Nanobody design against a DUF1508 domain-containing protein

Target, a DUF1508 domain-containing protein from Bacteroidota (possibly one domain of it): MILEFTDDEITPIHTKNMKREPTFEIARSRDKKYYWNLKASFGQVLLTSGIYSSKDNCIEGIVLSKESIKNSNFLPQQTTNGEYYIVQISIDCQFLSRSEFYSTKESMEIGLIAIKKCIPIADIFEIL

Starting nanobody, numbered sequentially like the target: QVQLVESGGGLVQAGGSLRLSCAASGFISINSMSYWYRQAPGKEREWVAAILYAGDLIRYADSVKGRFTISRDNAKNTVYLQMNSLKPEDTAVYYCNVRDAERFLEGINYWGQGTQVTVSA

The two are predicted to dock like this:
């Protein structure tokens, strides 16, 4: 007989039956503020958020990211060195997150497809 | 580092016009995202307009489309909001906001002090 796990000790038991690859991971910045990363399978970071003053605001940012998945919410960009990246904005144009840098426009477009597929299925984890 | 100073607010009759300015002291990247927000008494701050990058993308809230125009003068390091056909519901403190998306983890998110706009009936 396997003992039941408590909510404050481990990941919920029903999530163990399906390997959950994409995650929104909440992390701490150096100045003790919060941000999140959207990670794909094997840990590749697809999106990194801005900085939040509280964990609750960071979680709200993740919820807003999940609500901001239309093409108009993703803005292709170039760095000053000519690399490509994507900025995610909310419906009211608030900055939500930025993608990794891509060397070509084509890899950026493939990256966007991955981002839009991962966001709806990614669960939230907190890194302690 | 960068300081934003709004100006151009004031009292105006309904149907009138005002031009707000947001002057930045210091370097603002061509990759910056510039915004106008407003906050009426007792209400939450709301987004009004955005001009992203070097002016490649311009967006407006539905409530101001066709009446307000955001623009940018890179040589003067200044963002403008031309407000025409003003209505009493446009009464608010207007705030300028600038973000640098390329270096976002450095916490580059600047706000001005605000400028009051009052539209009388």
């Amino acid at each position: 007989m396997i003992l039941e796990f408590t909510d404050d000790e481990i990941t919920p038991i029903h999530t163990k039956n399906m390997k959950r690859e994409p995650t929104f991971e909440i992390a701490r910045s150096r100045d003790k503020k919060y941000y999140w990363n959207l990670k794909a399978s094997f840990g590749q970071v697809l999106l990194t958020s801005g900085i939040y003053s509280s964990k609750d605001n960071c979680i709200e940012g993740i919820v807003l990211s999940k609500e901001s998945i239309k093409n108009s919410n993703f803005l292709p960009q170039q760095t000053t060195n000519g690399e490509y990246y994507i900025v995610q904005i909310s419906i009211d144009c608030q900055f939500l997150s930025r993608s990794e840098f891509y060397s070509t426009k084509e890899s950026m477009e493939i990256g966007l497809i991955a981002i839009k597929k991962c966001i709806p299925i990614a669960d939230i984890f907190e890194i302690l | 580092q960068v300081q934003l100073v709004e100006s151009g607010g004031g009292l105006v009759q309904a149907g009138g016009s005002l031009r707000l300015s947001c002057a930045a002291s210091g370097f603002i990247s061509i990759n910056s995202m510039s915004y106008w927000y407003r906050q009426a008494p007792g209400k939450e701050r709301e987004w009004v307009a955005a001009i992203l990058y070097a002016g490649d993308l311009i967006r407006y809230a539905d409530s101001v489309k066709g009446r307000f125009t955001i623009s940018r003068d890179n040589a003067k390091n200044t963002v403008y909001l031309q407000m025409n056909s003003l209505k009493p519901e446009d009464t608010a403190v207007y705030y300028c906001n600038v973000r640098d998306a390329e270096r976002f983890l450095e916490g580059i998110n600047y706000w001005g002090q605000g400028t009051q706009v009052t539209v009388s009936a």

All structures and effects on binding were computed, not measured, and reflect how a structure prediction model judged the interface.

1. The E102D variant's predicted affinity for the target was lower than that of the starting design, the first reference. Binder Glu102, in CDR3, had rested against target Thr79 and made a backbone hydrogen bond to target Arg98. With Asp, which keeps the charge but is one carbon shorter, the binder could not be placed reliably. Negative charge alone was apparently not enough.

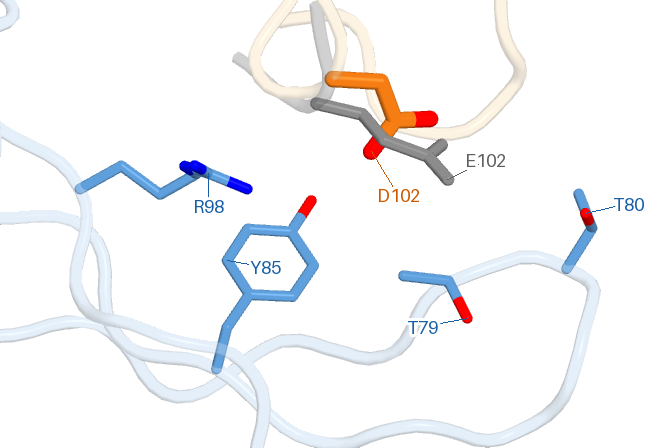
E102D beside target Thr79, Thr80, Tyr85 and Arg98, with the old side chain gray, the new one orange and target residues blue. Dashes in these pictures mark polar contacts in a single prediction; the text goes by what most predictions agree on, which may be fewer bonds.

2. For the E102R variant, modelled affinity fell far below that of the reference. No dependable binding geometry emerged to compare with the Glu102 contacts. Repulsion between the new positive charge and target Arg98 was one possible cause.

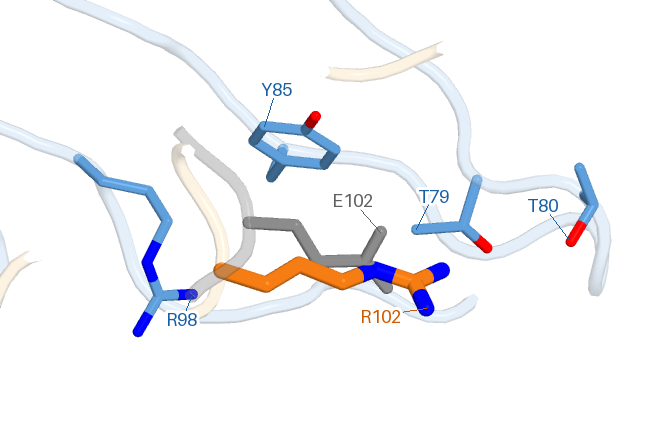
E102R with target Thr79, Thr80, Tyr85 and Arg98.

3. With Y53N present, the binder's hold on the target was predicted to tighten. Tyr53, in CDR2, had lain against target Leu75 and Gln77, whereas the smaller Asn kept no lasting contact. Elsewhere, binder Arg59 gained hydrogen bonds to the backbone of target Ser72 and Ser90, and binder Glu102 gained a backbone hydrogen bond to target Tyr85. Binder Trp47 and Phe104 lost contact with target Cys93 and Thr48, respectively. Removing the bulky ring may have let the binder settle into a better position. This variant became the reference.

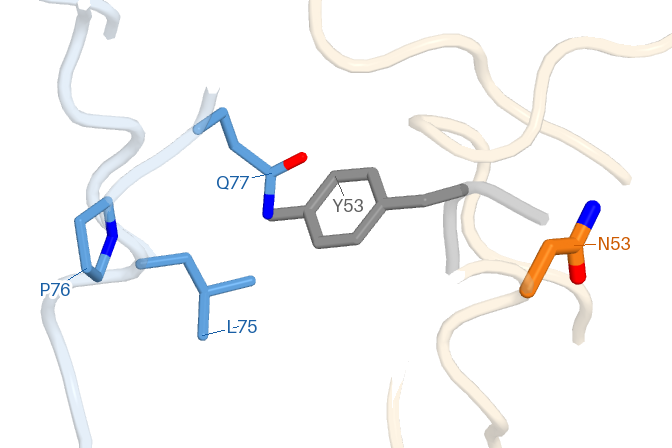
Y53N with target Leu75, Pro76 and Gln77.

4. The E102L change severely compromised predicted affinity. In the reference, binder Glu102 touched target Thr79 and Tyr85 and made backbone hydrogen bonds to Tyr85 and Arg98. The Leu variant's placement was uncertain, so contacts could not explain why a nonpolar side chain fared poorly in this background.

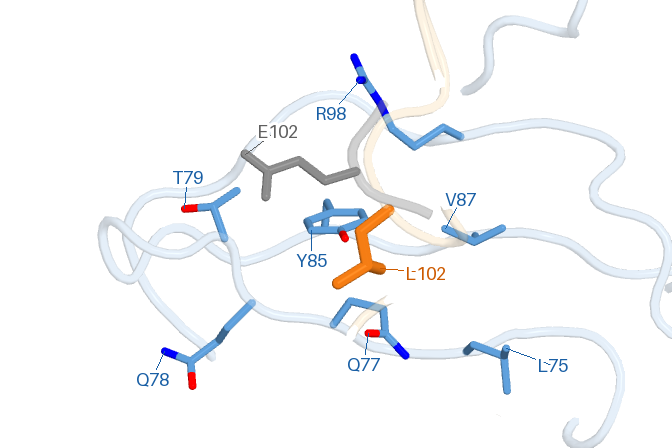
E102L, laid onto the earlier design's pose, with target residues including Gln77, Thr79, Tyr85 and Arg98.

5. N31Q made the binder bind worse in the prediction. Asn31, in CDR1, had hydrogen-bonded to the backbone of target Gln78. The longer Gln kept that bond and added packing against target Gln77 and Gln78, but binder Glu102 no longer packed against target Tyr85. The local gain may have come at the expense of the CDR3 fit.

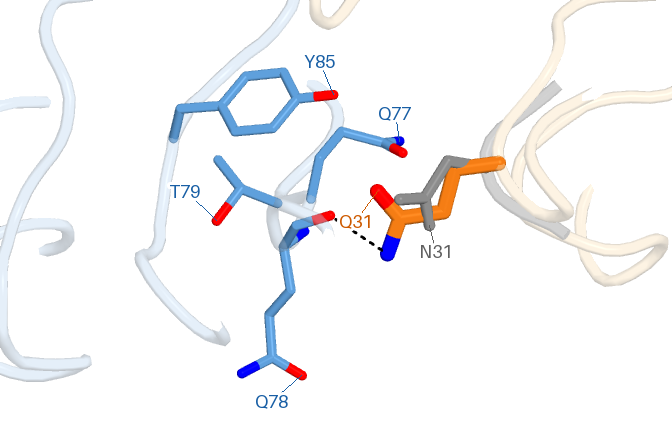
N31Q with target Gln77, Gln78, Thr79 and Tyr85.

6. The Y35F variant's computed affinity was far lower than the reference's. Tyr35, in CDR1, had both leaned on target Cys93 and hydrogen-bonded to its backbone. Phe kept the packing but, lacking the hydroxyl, lost the bond. Binder Arg59 also lost its bond to target Ser90, while binder Leu52 picked up target Leu75. The hydroxyl appeared to be an anchor on this target loop.

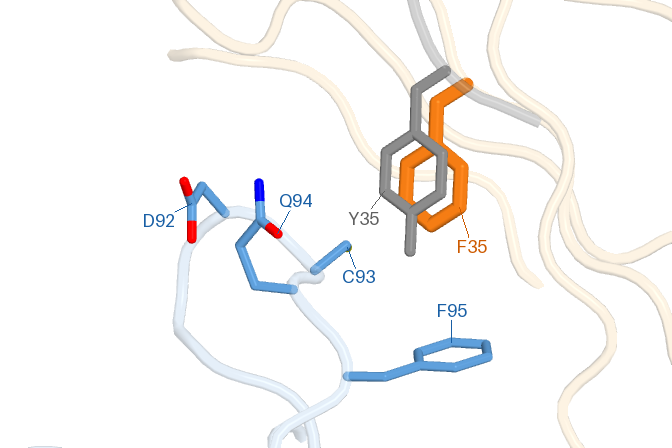
Y35F with target Asp92, Cys93, Gln94 and Phe95.

7. For the E102Y variant, expected affinity dropped sharply relative to the reference. The complex was too uncertain to show what replaced the contacts with target Thr79, Tyr85 and Arg98. A large, rigid ring may have been hard to accommodate there.

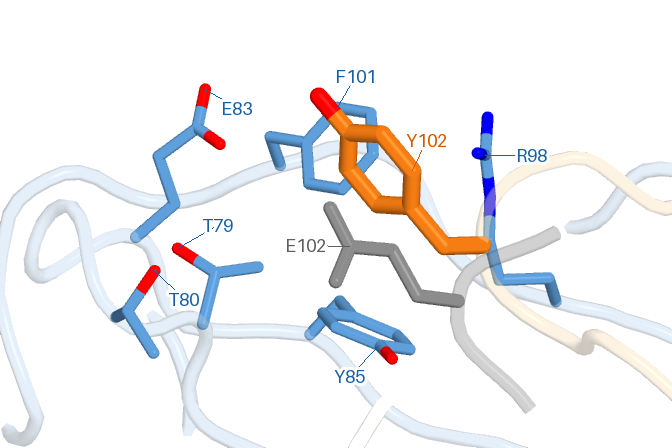
E102Y with target residues including Thr79, Tyr85, Arg98 and Phe101.

8. With Y35V in place, the binder's modelled hold loosened. The short Val kept neither the hydrogen bond nor the packing with target Cys93, although binder Leu105 gained contact with target Ser49. This again suggested a need for the Tyr hydroxyl. The contacts did not explain why Val cost less than Phe.

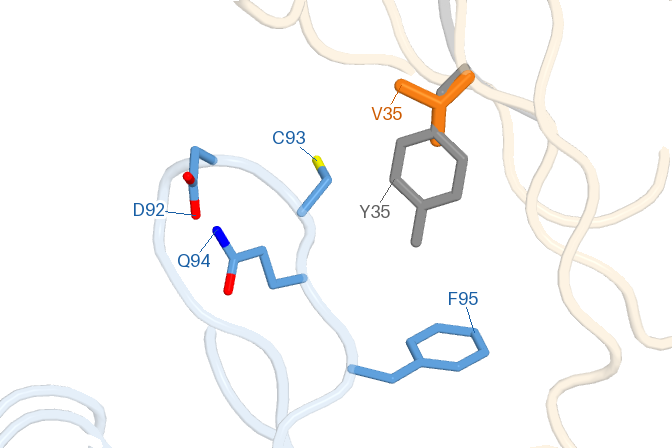
Y35V with target Asp92, Cys93, Gln94 and Phe95.

9. The F104Y change greatly weakened predicted affinity. Phe104, in CDR3, had nestled against target Ser49, Gly50, Phe95, Leu96 and Ser97, while Tyr found no stable partner. Binder Glu102 also lost its bond and packing with target Tyr85, and binder Leu105 lost target Thr48. The site probably had no room or polar partner for the added hydroxyl, which unsettled the loop.

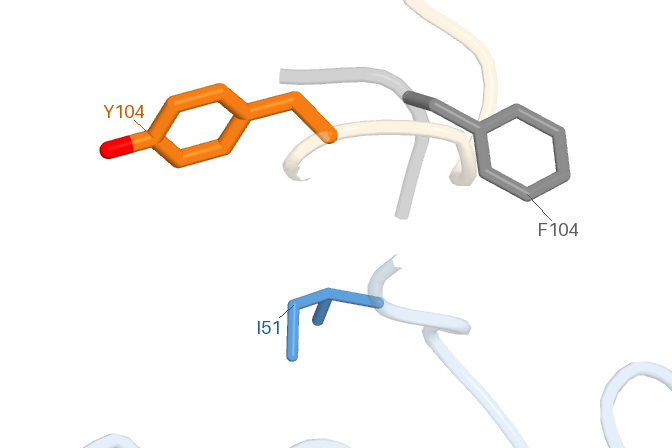
F104Y with target Ile51, the old binder laid onto the new pose.

10. R59P was predicted to make the binder bind far worse. Arg59, in CDR2, had hydrogen-bonded to the backbone of target Ser72 and Ser90 and touched Cys93. The Pro variant could not be positioned with confidence. Pro cannot donate those bonds, and it may also have distorted the binder's backbone.

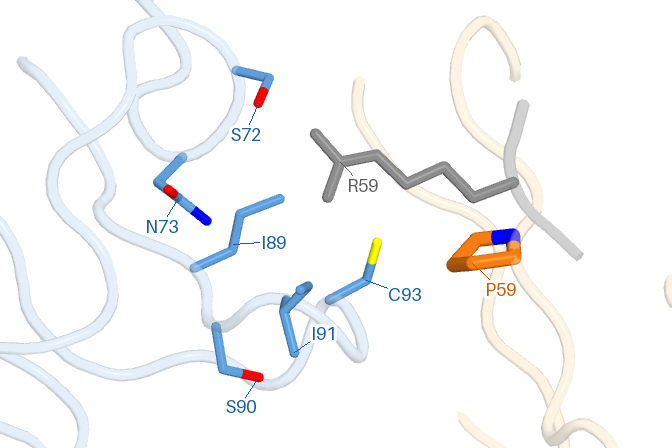
R59P with target residues including Ser72, Ser90 and Cys93.

11. The R99Q variant's predicted affinity was higher than the reference's. At this CDR3 position, Arg and Gln both sat against target Phe95. Binder Met33 gained contact with target Cys93, and target Ser49 passed from binder Phe104 to Leu105. Removing a long, charged side chain beside Phe95 may have eased the surrounding packing. Y53N+R99Q became the reference.

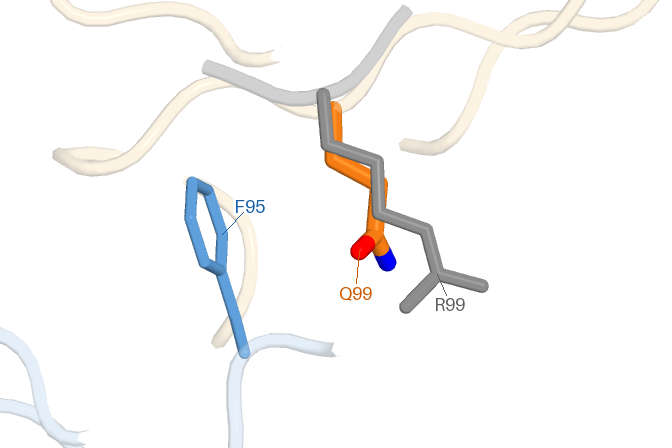
R99Q with target Phe95.

12. For the Q99N variant, computed affinity fell steeply. Binder Gln99 had contacted target Phe95, but with Asn no trustworthy complex was obtained. The contacts left open why the same amide on a shorter side chain was so costly.

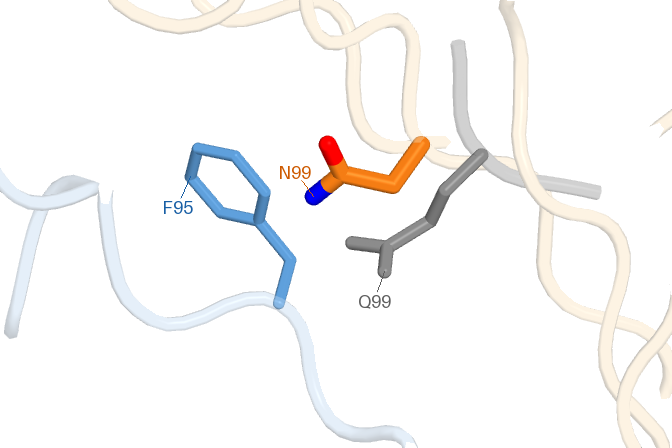
Q99N with target Phe95.

13. With M33L present, the binder's hold was expected to loosen greatly. Met33, in CDR1, had packed against target Cys93 and Phe95, whereas Leu only grazed target Ile89. Binder Trp47 regained target Cys93, but binder Phe104 and Leu105 lost target Leu96 and Arg98, respectively. Flexible, unbranched Met seemed to fit a space that branched Leu could not, despite their similar size.

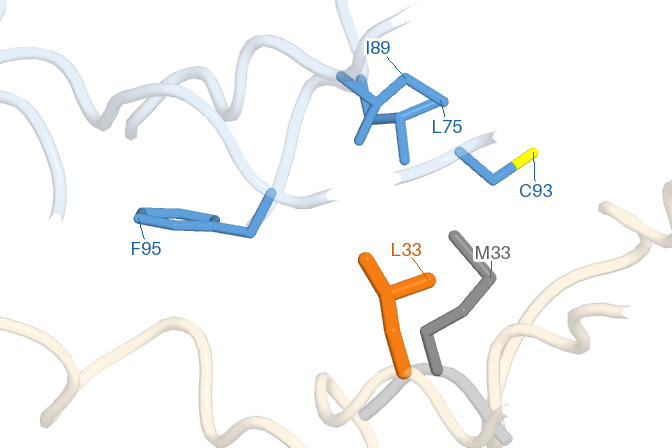
M33L with target Leu75, Ile89, Cys93 and Phe95.

14. The E102L change, now made on Y53N+R99Q, boosted predicted affinity. Binder Glu102 had touched target Thr79 and Tyr85, with a backbone hydrogen bond to Arg98. Leu gave up Thr79 and that bond and lay against target Tyr85 and Phe101, aromatic partners suited to a nonpolar side chain. Only R99Q separated this variant from that of trial 4, so the effect depended on position 99. Perhaps Glu102 had been needed to balance the charge of binder Arg99, though the contacts did not establish this. Y53N+R99Q+E102L became the reference.

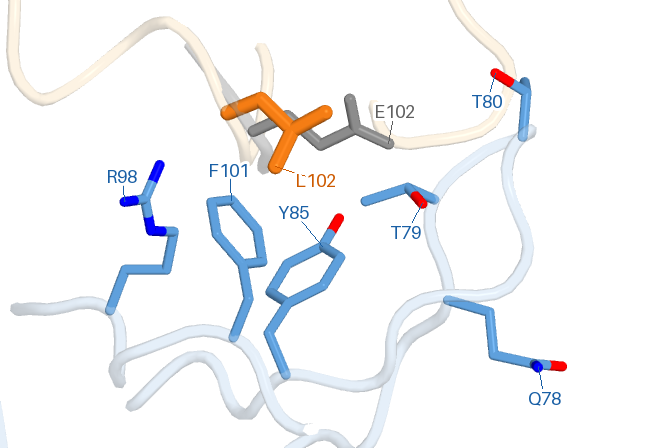
E102L with target residues including Thr79, Tyr85, Arg98 and Phe101.

15. L52D made the binder bind worse in the model. Leu52, in CDR2, had only brushed target Gln77, and Asp made no persistent contact. So small a difference explained little, although placing a charge near the interface without a partner could have carried a cost.

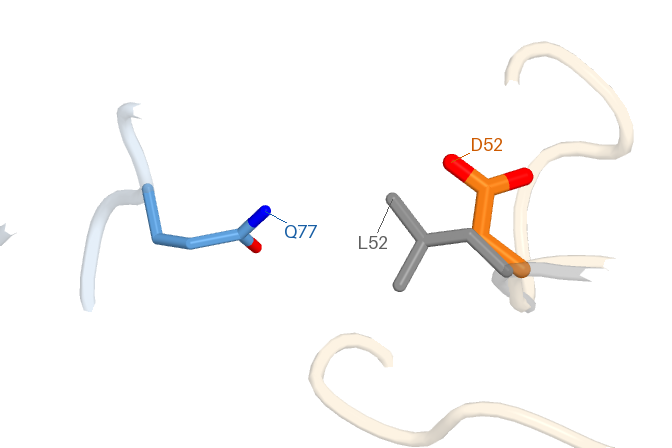
L52D with target Gln77.

16. The Q99A variant's predicted affinity was about the same as the reference's. Ala still touched target Phe95, suggesting that the Gln amide was dispensable and that shortness alone had not been the trouble with Asn. The reference kept Gln99.

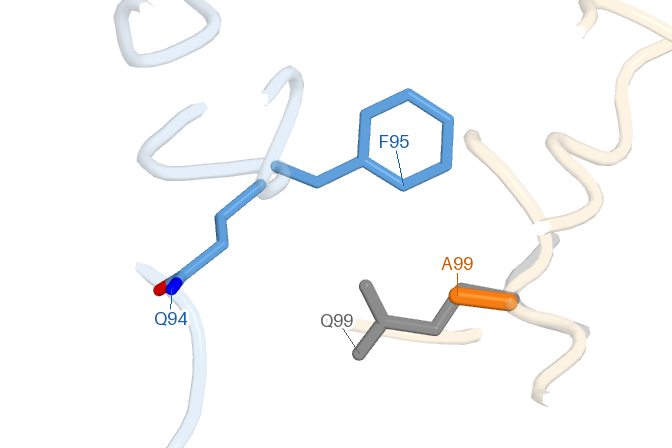
Q99A with target Gln94 and Phe95.

The best design was Y53N+R99Q+E102L, which had a confidently modelled interface and was predicted to bind far better than the start.

Final sequence: QVQLVESGGGLVQAGGSLRLSCAASGFISINSMSYWYRQAPGKEREWVAAILNAGDLIRYADSVKGRFTISRDNAKNTVYLQMNSLKPEDTAVYYCNVQDALRFLEGINYWGQGTQVTVSA

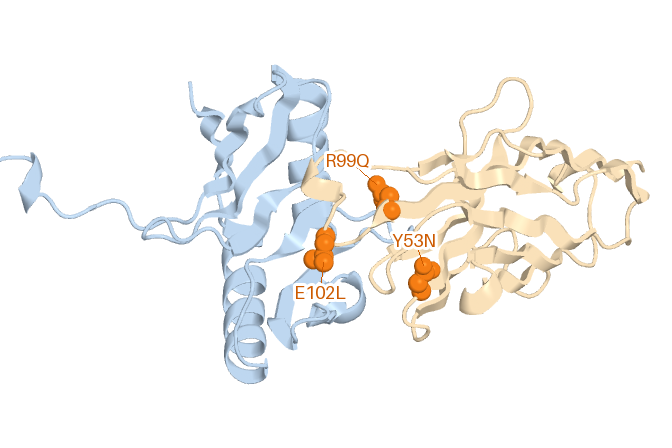
The final complex, with the target pale blue, the binder pale orange and the side chains from Y53N+R99Q+E102L as orange spheres.

The predictions favored a binder that packed closely around target Cys93 and Phe95, with a few polar anchors. On the binder, the packing came from flexible Met33, small Ala50 and Ala101, and Phe104, whose plain ring lay along target Phe95 to Arg98, with binder Leu105 alongside. The anchors were hydrogen bonds from binder Tyr35 and Arg59 to the target backbone at Cys93 and Ser72. Framework Tyr37 bonded to target Gln94 and framework Trp47 touched target Asp92, though neither was varied, nor were binder Ala50, Ala101 and Leu105.

The predictions also favored Asn over Tyr at binder position 53, neutral Gln or Ala at 99, and, with Gln99 in place, nonpolar Leu at 102 against target Tyr85 and Phe101. They disfavored removing the hydroxyl at binder position 35 or adding one at 104, as well as Gln31, Leu33, Asp52, Pro59, Asn99 and every replacement of Glu102 tried while Arg99 remained.